The target is an FCP1 homology domain-containing protein from the Patescibacteria group.

Target sequence: MYEPINEGAIVDLGNVIIAHWLTNTSPENFHTINYNAIPEVPNAMESLRIICDKFSGNITVAYNATNVAEQKIQAWLMTHSFFERTGISPDRVIRSTTGRDKTQYINQETLTNRGTTIVVDDRLEVLNFFVEKVKNLFLFHPQQSEVEEFNHTETLSHVIVVHDWINVISSI

Starting minibinder sequence: DFTPKEYRKFHKLFQKFIKFAAEPGDDDDDKKYDKLYKEFMKWWRRFYKYYKKNRPKYRPFMKALRSGDDDDFDRFLRR

A model of the two together, with the target as the first chain:
């Protein structure tokens, strides 16, 4: 490893890589559908490859999931050739140990041990944790409710609102 | 590298895992999935160590895994 790598990425999975919004199905009901059929968010794999190459593999995909959801997610990644297409190591796809506490887990593993310069997530709650810790915070394709909260929180001044992966790649 | 026997086992394990993961189910099924999933991930992580060092060599095997086509798999083994 040459001189310190201070560049890296943390990327959310739901609605950032896997287009849950196209299913018309709530997350608690994903067990009732063919999860493998959910499409990729447009340009996600190609963009992740660019980021993976740019940061020499220092990219983490982080998500919250139940045990069953994790298994379906891993099958989705395999079926869509995620690892081949992006170059991301399986060891860098990390499940949070409990519900919505991925920010605590990710912070401990990535900010203290690996270096992180960008975060891509569709939730302000997650991005807010990284304010003043990470250089570029991308609020990805936010739903209307996130936009409304965007107008009412200090976090707004610290995030870059993007609508697709092309916006993300153009900004880095 | 995996032996031909290990490739056959991994190929079968992948197909079984993908089939189970695609099926509708409920939360009570996770014990069955848990064992299959853990075994699959163990083999996948072992294989990935070889894959990352020489992606072109192993690309035909990755294609055979994804397609589920026994002819693609047999072709890879005869390479």

Every structure here is a model, and every effect on binding is computed rather than measured.

## Step 1: positions 18, 25 and 51

We begin with leucine in place of the binder's Ile18, glutamine in place of Gly25 and histidine in place of Tyr51. Predicted affinity falls, so the starting design remains our reference. Leucine still rests against the target's Ala75, and glutamine keeps the backbone hydrogen bond to its His31. Only a faint touch between position 51 and the target's Glu84 disappears, which explains little.

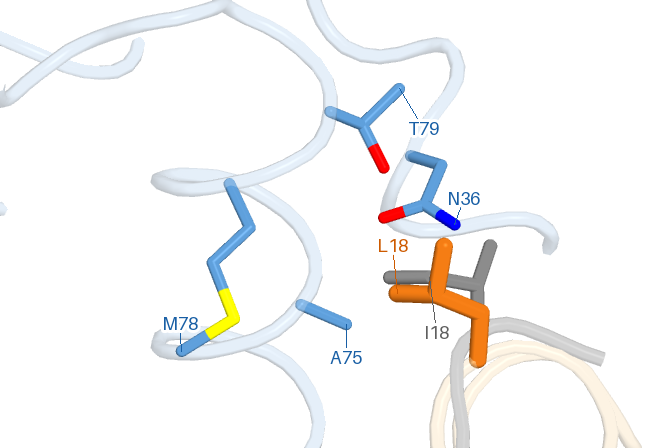
Leucine in place of Ile18, with the old side chain gray, the new one orange, and the target's Asn36, Ala75, Met78 and Thr79 blue. Each close-up shows one of several predicted models, with close polar atoms joined by dashes; only those that persist from model to model count as bonds in the text.

## Step 2: positions 37 and 58

Now take phenylalanine in place of both Tyr37 and Tyr58. Predicted affinity rises, and this becomes the reference. Ring 37 gives up its hydrogen bond to the target's Glu70 but still lies along Glu70, Gln71 and Gln74. Ring 58, previously without a steady partner, settles against the target's Phe83 and Glu84, and the binder's Arg59 and Met62 also close on Glu84. Helix 3 may be better seated, though neither change is tested alone.

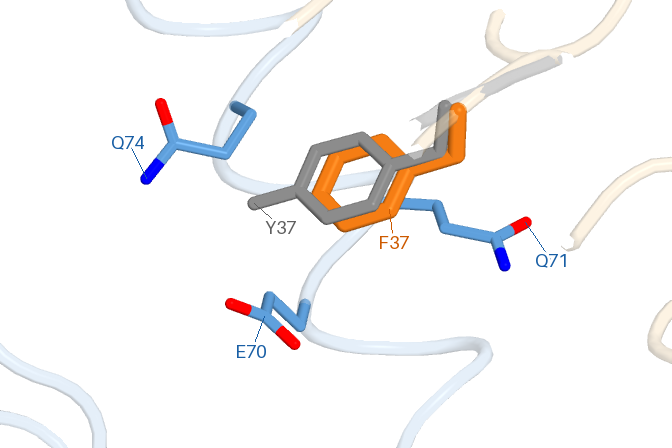
Phenylalanine in place of Tyr37, beside the target's Glu70, Gln71 and Gln74.

## Step 3: positions 18, 45 and 58

With arginine in place of Ile18, tyrosine in place of Arg45 and tyrosine in place of Phe58, predicted affinity falls. Position 18 trades nonpolar contact with the target's Ala75 and Thr79 for a backbone hydrogen bond to Asn36. Position 45 swaps its salt bridge to the target's Asp91 for contact with Pro90, and ring 58 disengages. Any of these could contribute.

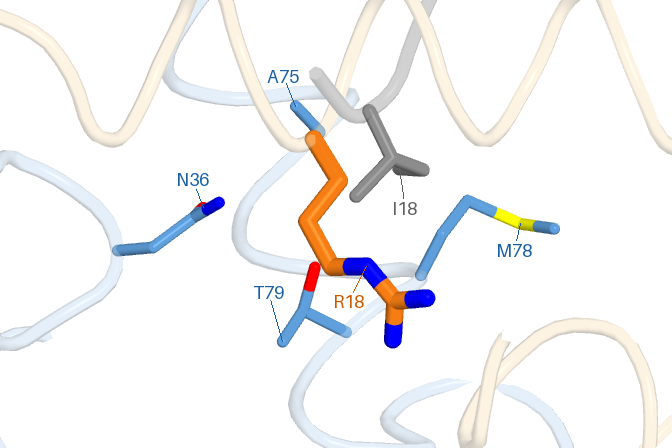
Arginine in place of Ile18, near the target's Asn36, Ala75, Met78 and Thr79.

## Step 4: positions 14 and 26

Proline in place of Phe14, together with glutamate in place of Asp26, makes predicted affinity fall sharply. Proline still meets the target's Met78, while loop position 26 loses a marginal contact with its His31. Lacking a backbone amide hydrogen, proline may distort helix 1, which would fit the binder's Ile18 leaving the target's Ala75 and Thr79.

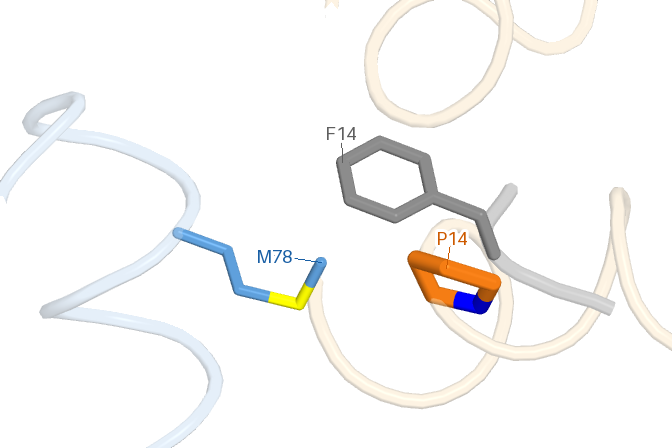
Proline in place of Phe14, beside the target's Met78.

## Step 5: position 18

Here we have only phenylalanine in place of Ile18. The fall in predicted affinity is large, and the binder can no longer be placed reliably. Isoleucine fits against the target's Ala75 and Thr79, where a rigid ring may lack room. Even leucine appears in a losing design, so shape probably matters alongside hydrophobicity.

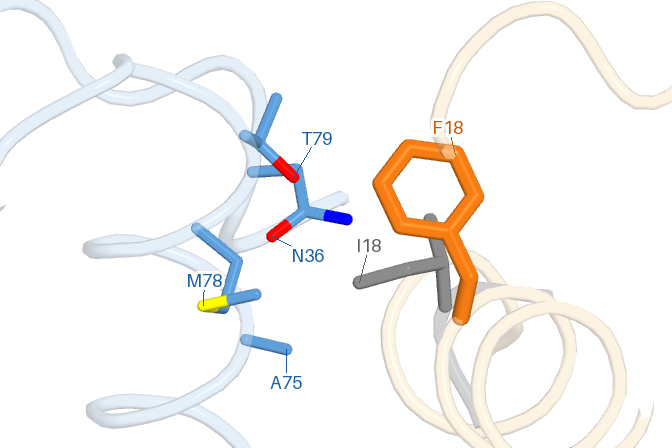
Phenylalanine in place of Ile18, with the target's Asn36, Ala75, Met78 and Thr79.

## Step 6: position 59

Methionine in place of Arg59 leaves predicted affinity about level, and we keep arginine. The hydrogen bond to the backbone of the target's Glu84 goes, but methionine still lies against that residue. A long side chain seems sufficient on this part of helix 3, even without a charge.

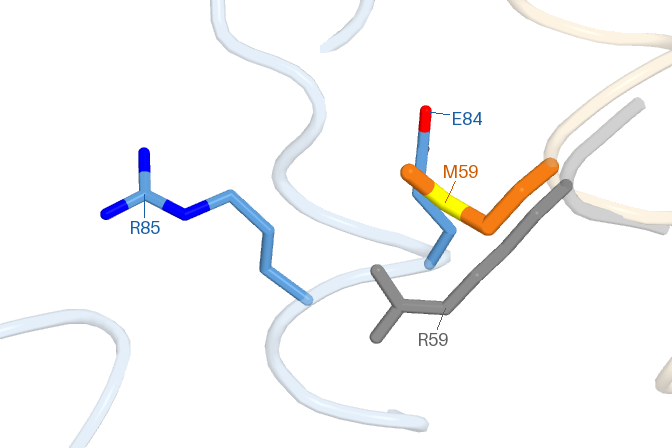
Methionine in place of Arg59, near the target's Glu84 and Arg85.

## Step 7: position 58

Next door, we try tryptophan in place of Phe58. Predicted affinity falls a long way. The larger ring retains the target's Glu84 but loses Phe83, and the binder's Arg66 stops leaning on the target's Ser81. The extra bulk may push helix 3 out of position.

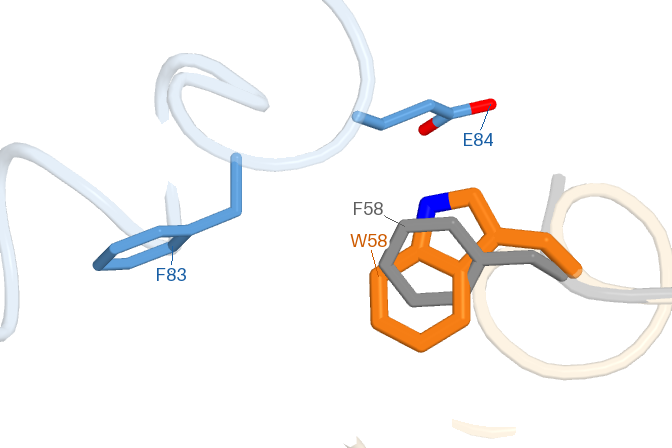
Tryptophan in place of Phe58, beside the target's Phe83 and Glu84.

## Step 8: position 48

With asparagine in place of Tyr48, predicted affinity falls steeply and the modelled complex becomes uncertain. Tyrosine reaches from helix 2 to cover Ser89 and Pro90 in a target loop. Aromatic faces pair well with proline rings, and a short polar amide probably cannot supply that surface.

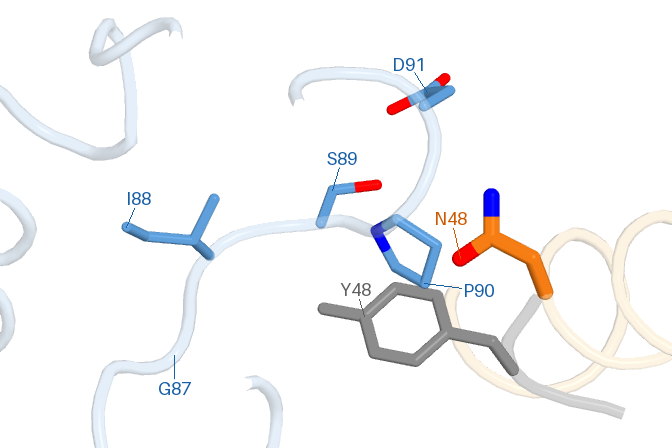
Asparagine in place of Tyr48, with the target loop from Gly87 to Asp91.

## Step 9: position 58

Now consider asparagine in place of Phe58. Predicted affinity hardly moves, and phenylalanine stays. Asparagine finds no lasting partner, but the binder's Tyr48 picks up the target's Phe83, and its Tyr51 picks up Glu84. Neighbours apparently compensate, so ring 58 looks dispensable, and excess bulk seems the greater hazard.

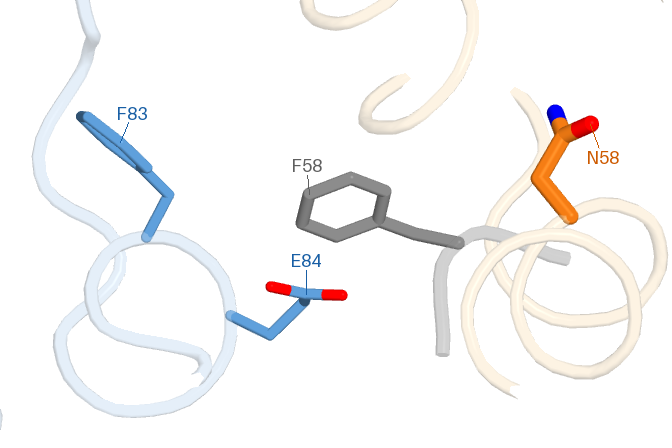
Asparagine in place of Phe58, with the target's Phe83 and Glu84.

## Step 10: positions 27 and 40

This step pairs tyrosine in place of Asp27 with serine in place of Phe40. Predicted affinity falls heavily. The loop tyrosine makes fuller contact with the target's His31, but serine abandons its Met78, and the binder's Phe58 also comes away. Losing hydrophobic cover on the methionine is a plausible cause, though the pairing prevents proof.

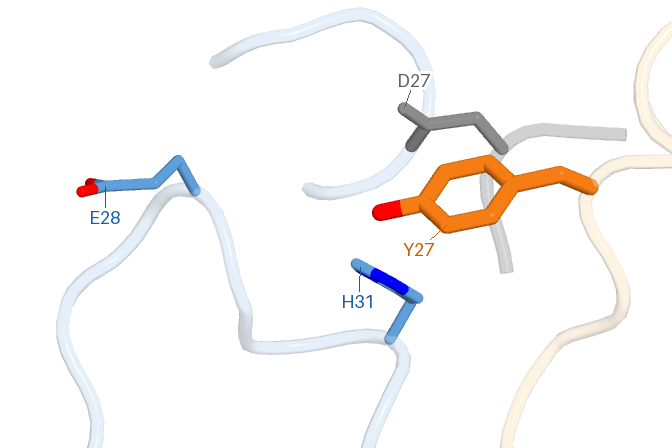
Tyrosine in place of Asp27, near the target's Glu28 and His31.

## Step 11: positions 20 and 65

For glutamate in place of Phe20 and tyrosine in place of Leu65, the fall in predicted affinity is severe, with no trustworthy arrangement of the chains. In the reference, Phe20 lies against the target's Gln71 and Leu65 grazes its Met78. Adding charge at one site or bulk at the other could disturb the interface or the binder's own fold.

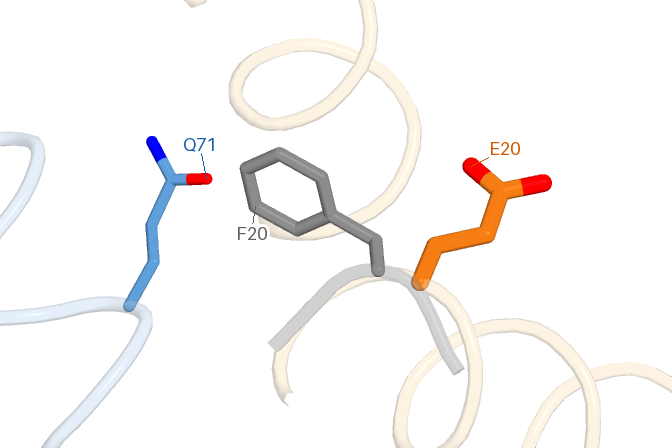
Glutamate in place of Phe20, with the target's Gln71.

## Step 12: position 14

We put tyrosine in place of Phe14. Predicted affinity rises, giving us a new reference. Both rings sit against the target's Met78, a natural pairing of aromatic face and sulfur-containing side chain. This change alone earns the gain, but the contacts do not reveal what the hydroxyl adds.

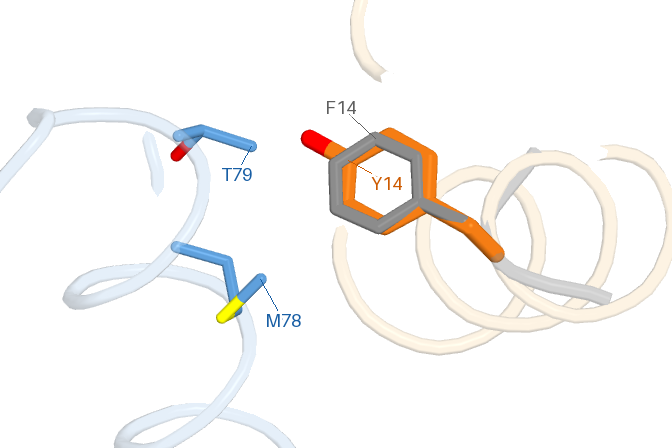
Tyrosine in place of Phe14, near the target's Met78 and Thr79.

## Step 13: positions 27 and 49

Methionine in place of Asp27 and arginine in place of Lys49 leave predicted affinity essentially unchanged, so neither is kept. Methionine firms up a glancing contact with the target's Val68, and arginine turns one with its Asp91 into a salt bridge. Attractive contacts can bring no net gain, perhaps because water competes for exposed charges.

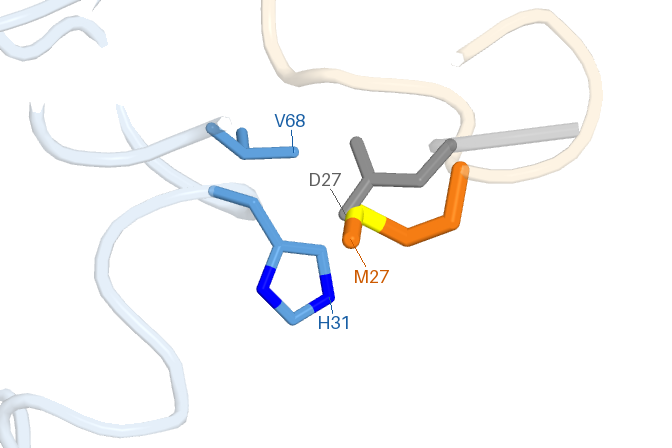
Methionine in place of Asp27, near the target's His31 and Val68.

## Step 14: positions 5, 33 and 34

Take alanine in place of Lys5, glutamine in place of Tyr33 and asparagine in place of Asp34. Predicted affinity rises, and all three enter the reference. Position 5 stays clear of the target. Positions 33 and 34, which only skimmed the target's Gln71, now hydrogen-bond to it, as amides readily do with one another. The binder's Asp28 also gains the target's Thr66 and Asn67, so the credit cannot be assigned.

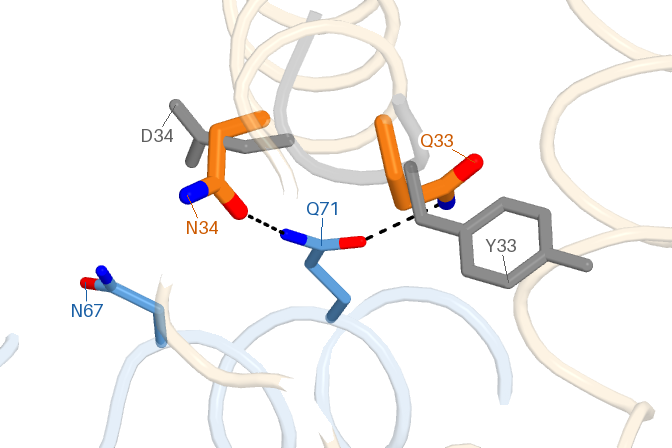
Glutamine in place of Tyr33 and asparagine in place of Asp34, near the target's Asn67 and Gln71.

## Step 15: positions 37 and 48

With tyrosine in place of Phe37 and alanine in place of Tyr48, predicted affinity falls. The hydrogen bond from position 37 to the target's Glu70 returns. Alanine, however, keeps only the target's Pro90, losing Ser89 and a hydrogen bond to the Gly87 backbone. Given the asparagine result, the missing ring at 48 is the likelier cause.

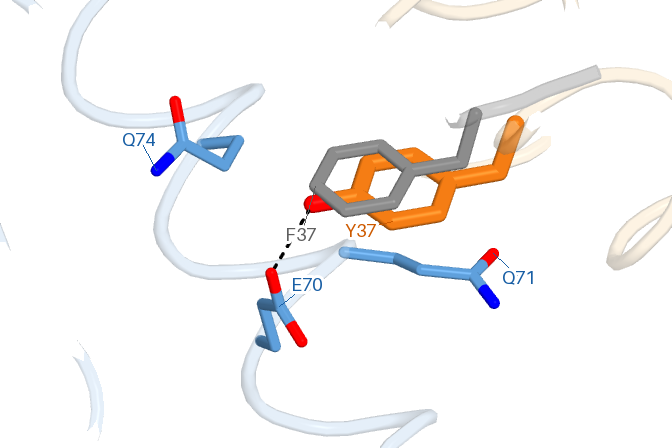
Tyrosine in place of Phe37, beside the target's Glu70, Gln71 and Gln74.

## Step 16: positions 34, 37 and 66

Now we combine isoleucine in place of Asn34, tyrosine in place of Phe37 and histidine in place of Arg66. Predicted affinity rises, and the reference takes all three. Tyr37 bonds to the target's Glu70, while Ile34 gives up the bond to Gln71. His66 keeps a hydrogen bond to the target's Ser81 and meets Thr79, shedding arginine's salt bridge to Glu84 and bond to the Met78 backbone. The binder's Tyr48 also reaches the target's Phe83. Better overall fit may outweigh the lost polar links.

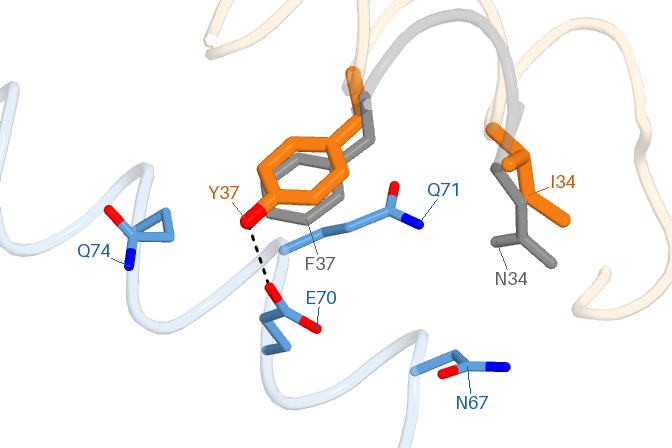
Isoleucine in place of Asn34 and tyrosine in place of Phe37, near the target's Asn67, Glu70, Gln71 and Gln74.

## Step 17: position 23

Glutamine in place of Glu23 makes no real difference to predicted affinity, and glutamate stays. Both loop residues hydrogen-bond to the target's Lys72 through backbone, which probably explains why the charge matters so little.

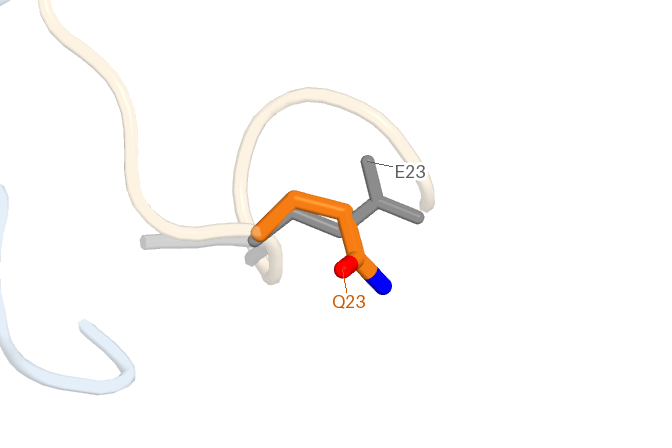
Glutamine in place of Glu23, with no target residue close enough to be drawn.

## Step 18: positions 24, 37 and 44

Here we have lysine in place of Pro24 and phenylalanine in place of both Tyr37 and Trp44. Predicted affinity falls markedly. Position 37 loses its bond to the target's Glu70, and the smaller ring at 44 still meets Met78, Phe83 and Pro90, perhaps less fully. Lysine, like proline, only brushes the target, but the binder's Gly25 loses its backbone bond to the target's His31, suggesting a loosened loop. These effects cannot be separated.

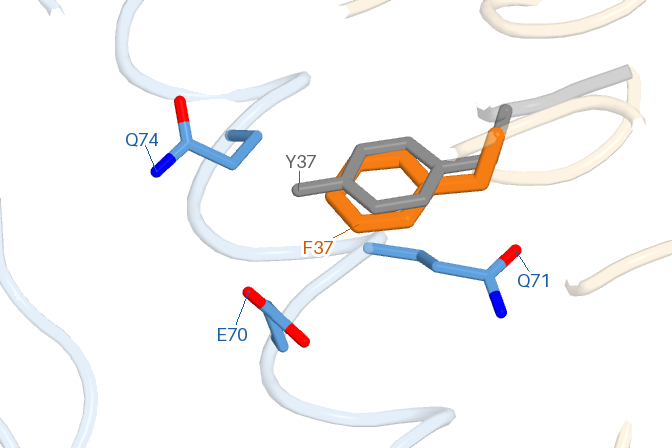
Phenylalanine in place of Tyr37, with the target's Glu70, Gln71 and Gln74.

## What the predictions favor

The best design comes from step 16, with predicted affinity far above the start and a confidently modelled interface. It carries Ala5, Tyr14, Gln33, Ile34, Phe58 and His66, with position 37 back to tyrosine.

Final sequence: DFTPAEYRKFHKLYQKFIKFAAEPGDDDDDKKQIKLYKEFMKWWRRFYKYYKKNRPKFRPFMKALHSGDDDDFDRFLRR

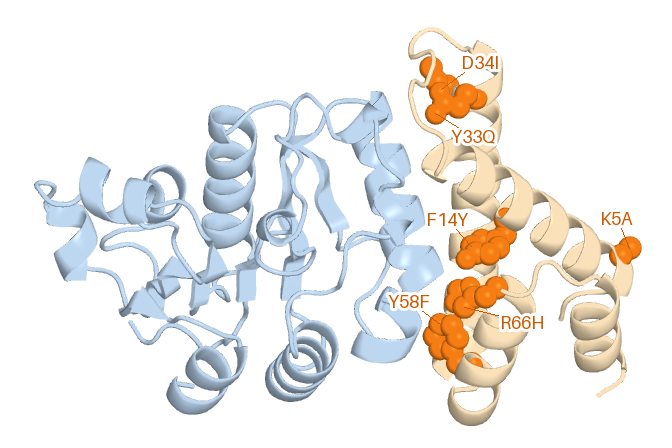
The final complex, with the target pale blue, the binder pale orange and side chains that differ from the start as orange spheres.

The predictions favor aromatic cover over the target's Met78, Phe83 and Pro90, supplied by the binder's Tyr14, Phe40, Trp44 and Tyr48. Single changes support tyrosine over phenylalanine at 14, tyrosine over asparagine at 48, and isoleucine over phenylalanine at 18.

Along the target's Glu70, Gln71 and Gln74, the best model uses rings at binder positions 17 and 37 and an amide at 33, though the value of the Tyr37 hydroxyl is never isolated. Backbone hydrogen bonds tie the binder's loop to the target's His31 and Lys72, while Arg45 pairs with the target's Asp91 and His66 with its Ser81. Charge at binder positions 23 and 59 appears optional, as does the ring at 58.

The predictions argue against oversized rings at 18 and 58 and small side chains at 48. From combined changes, and so less firmly, they also warn against proline at 14, serine at 40, and glutamate at 20 paired with tyrosine at 65.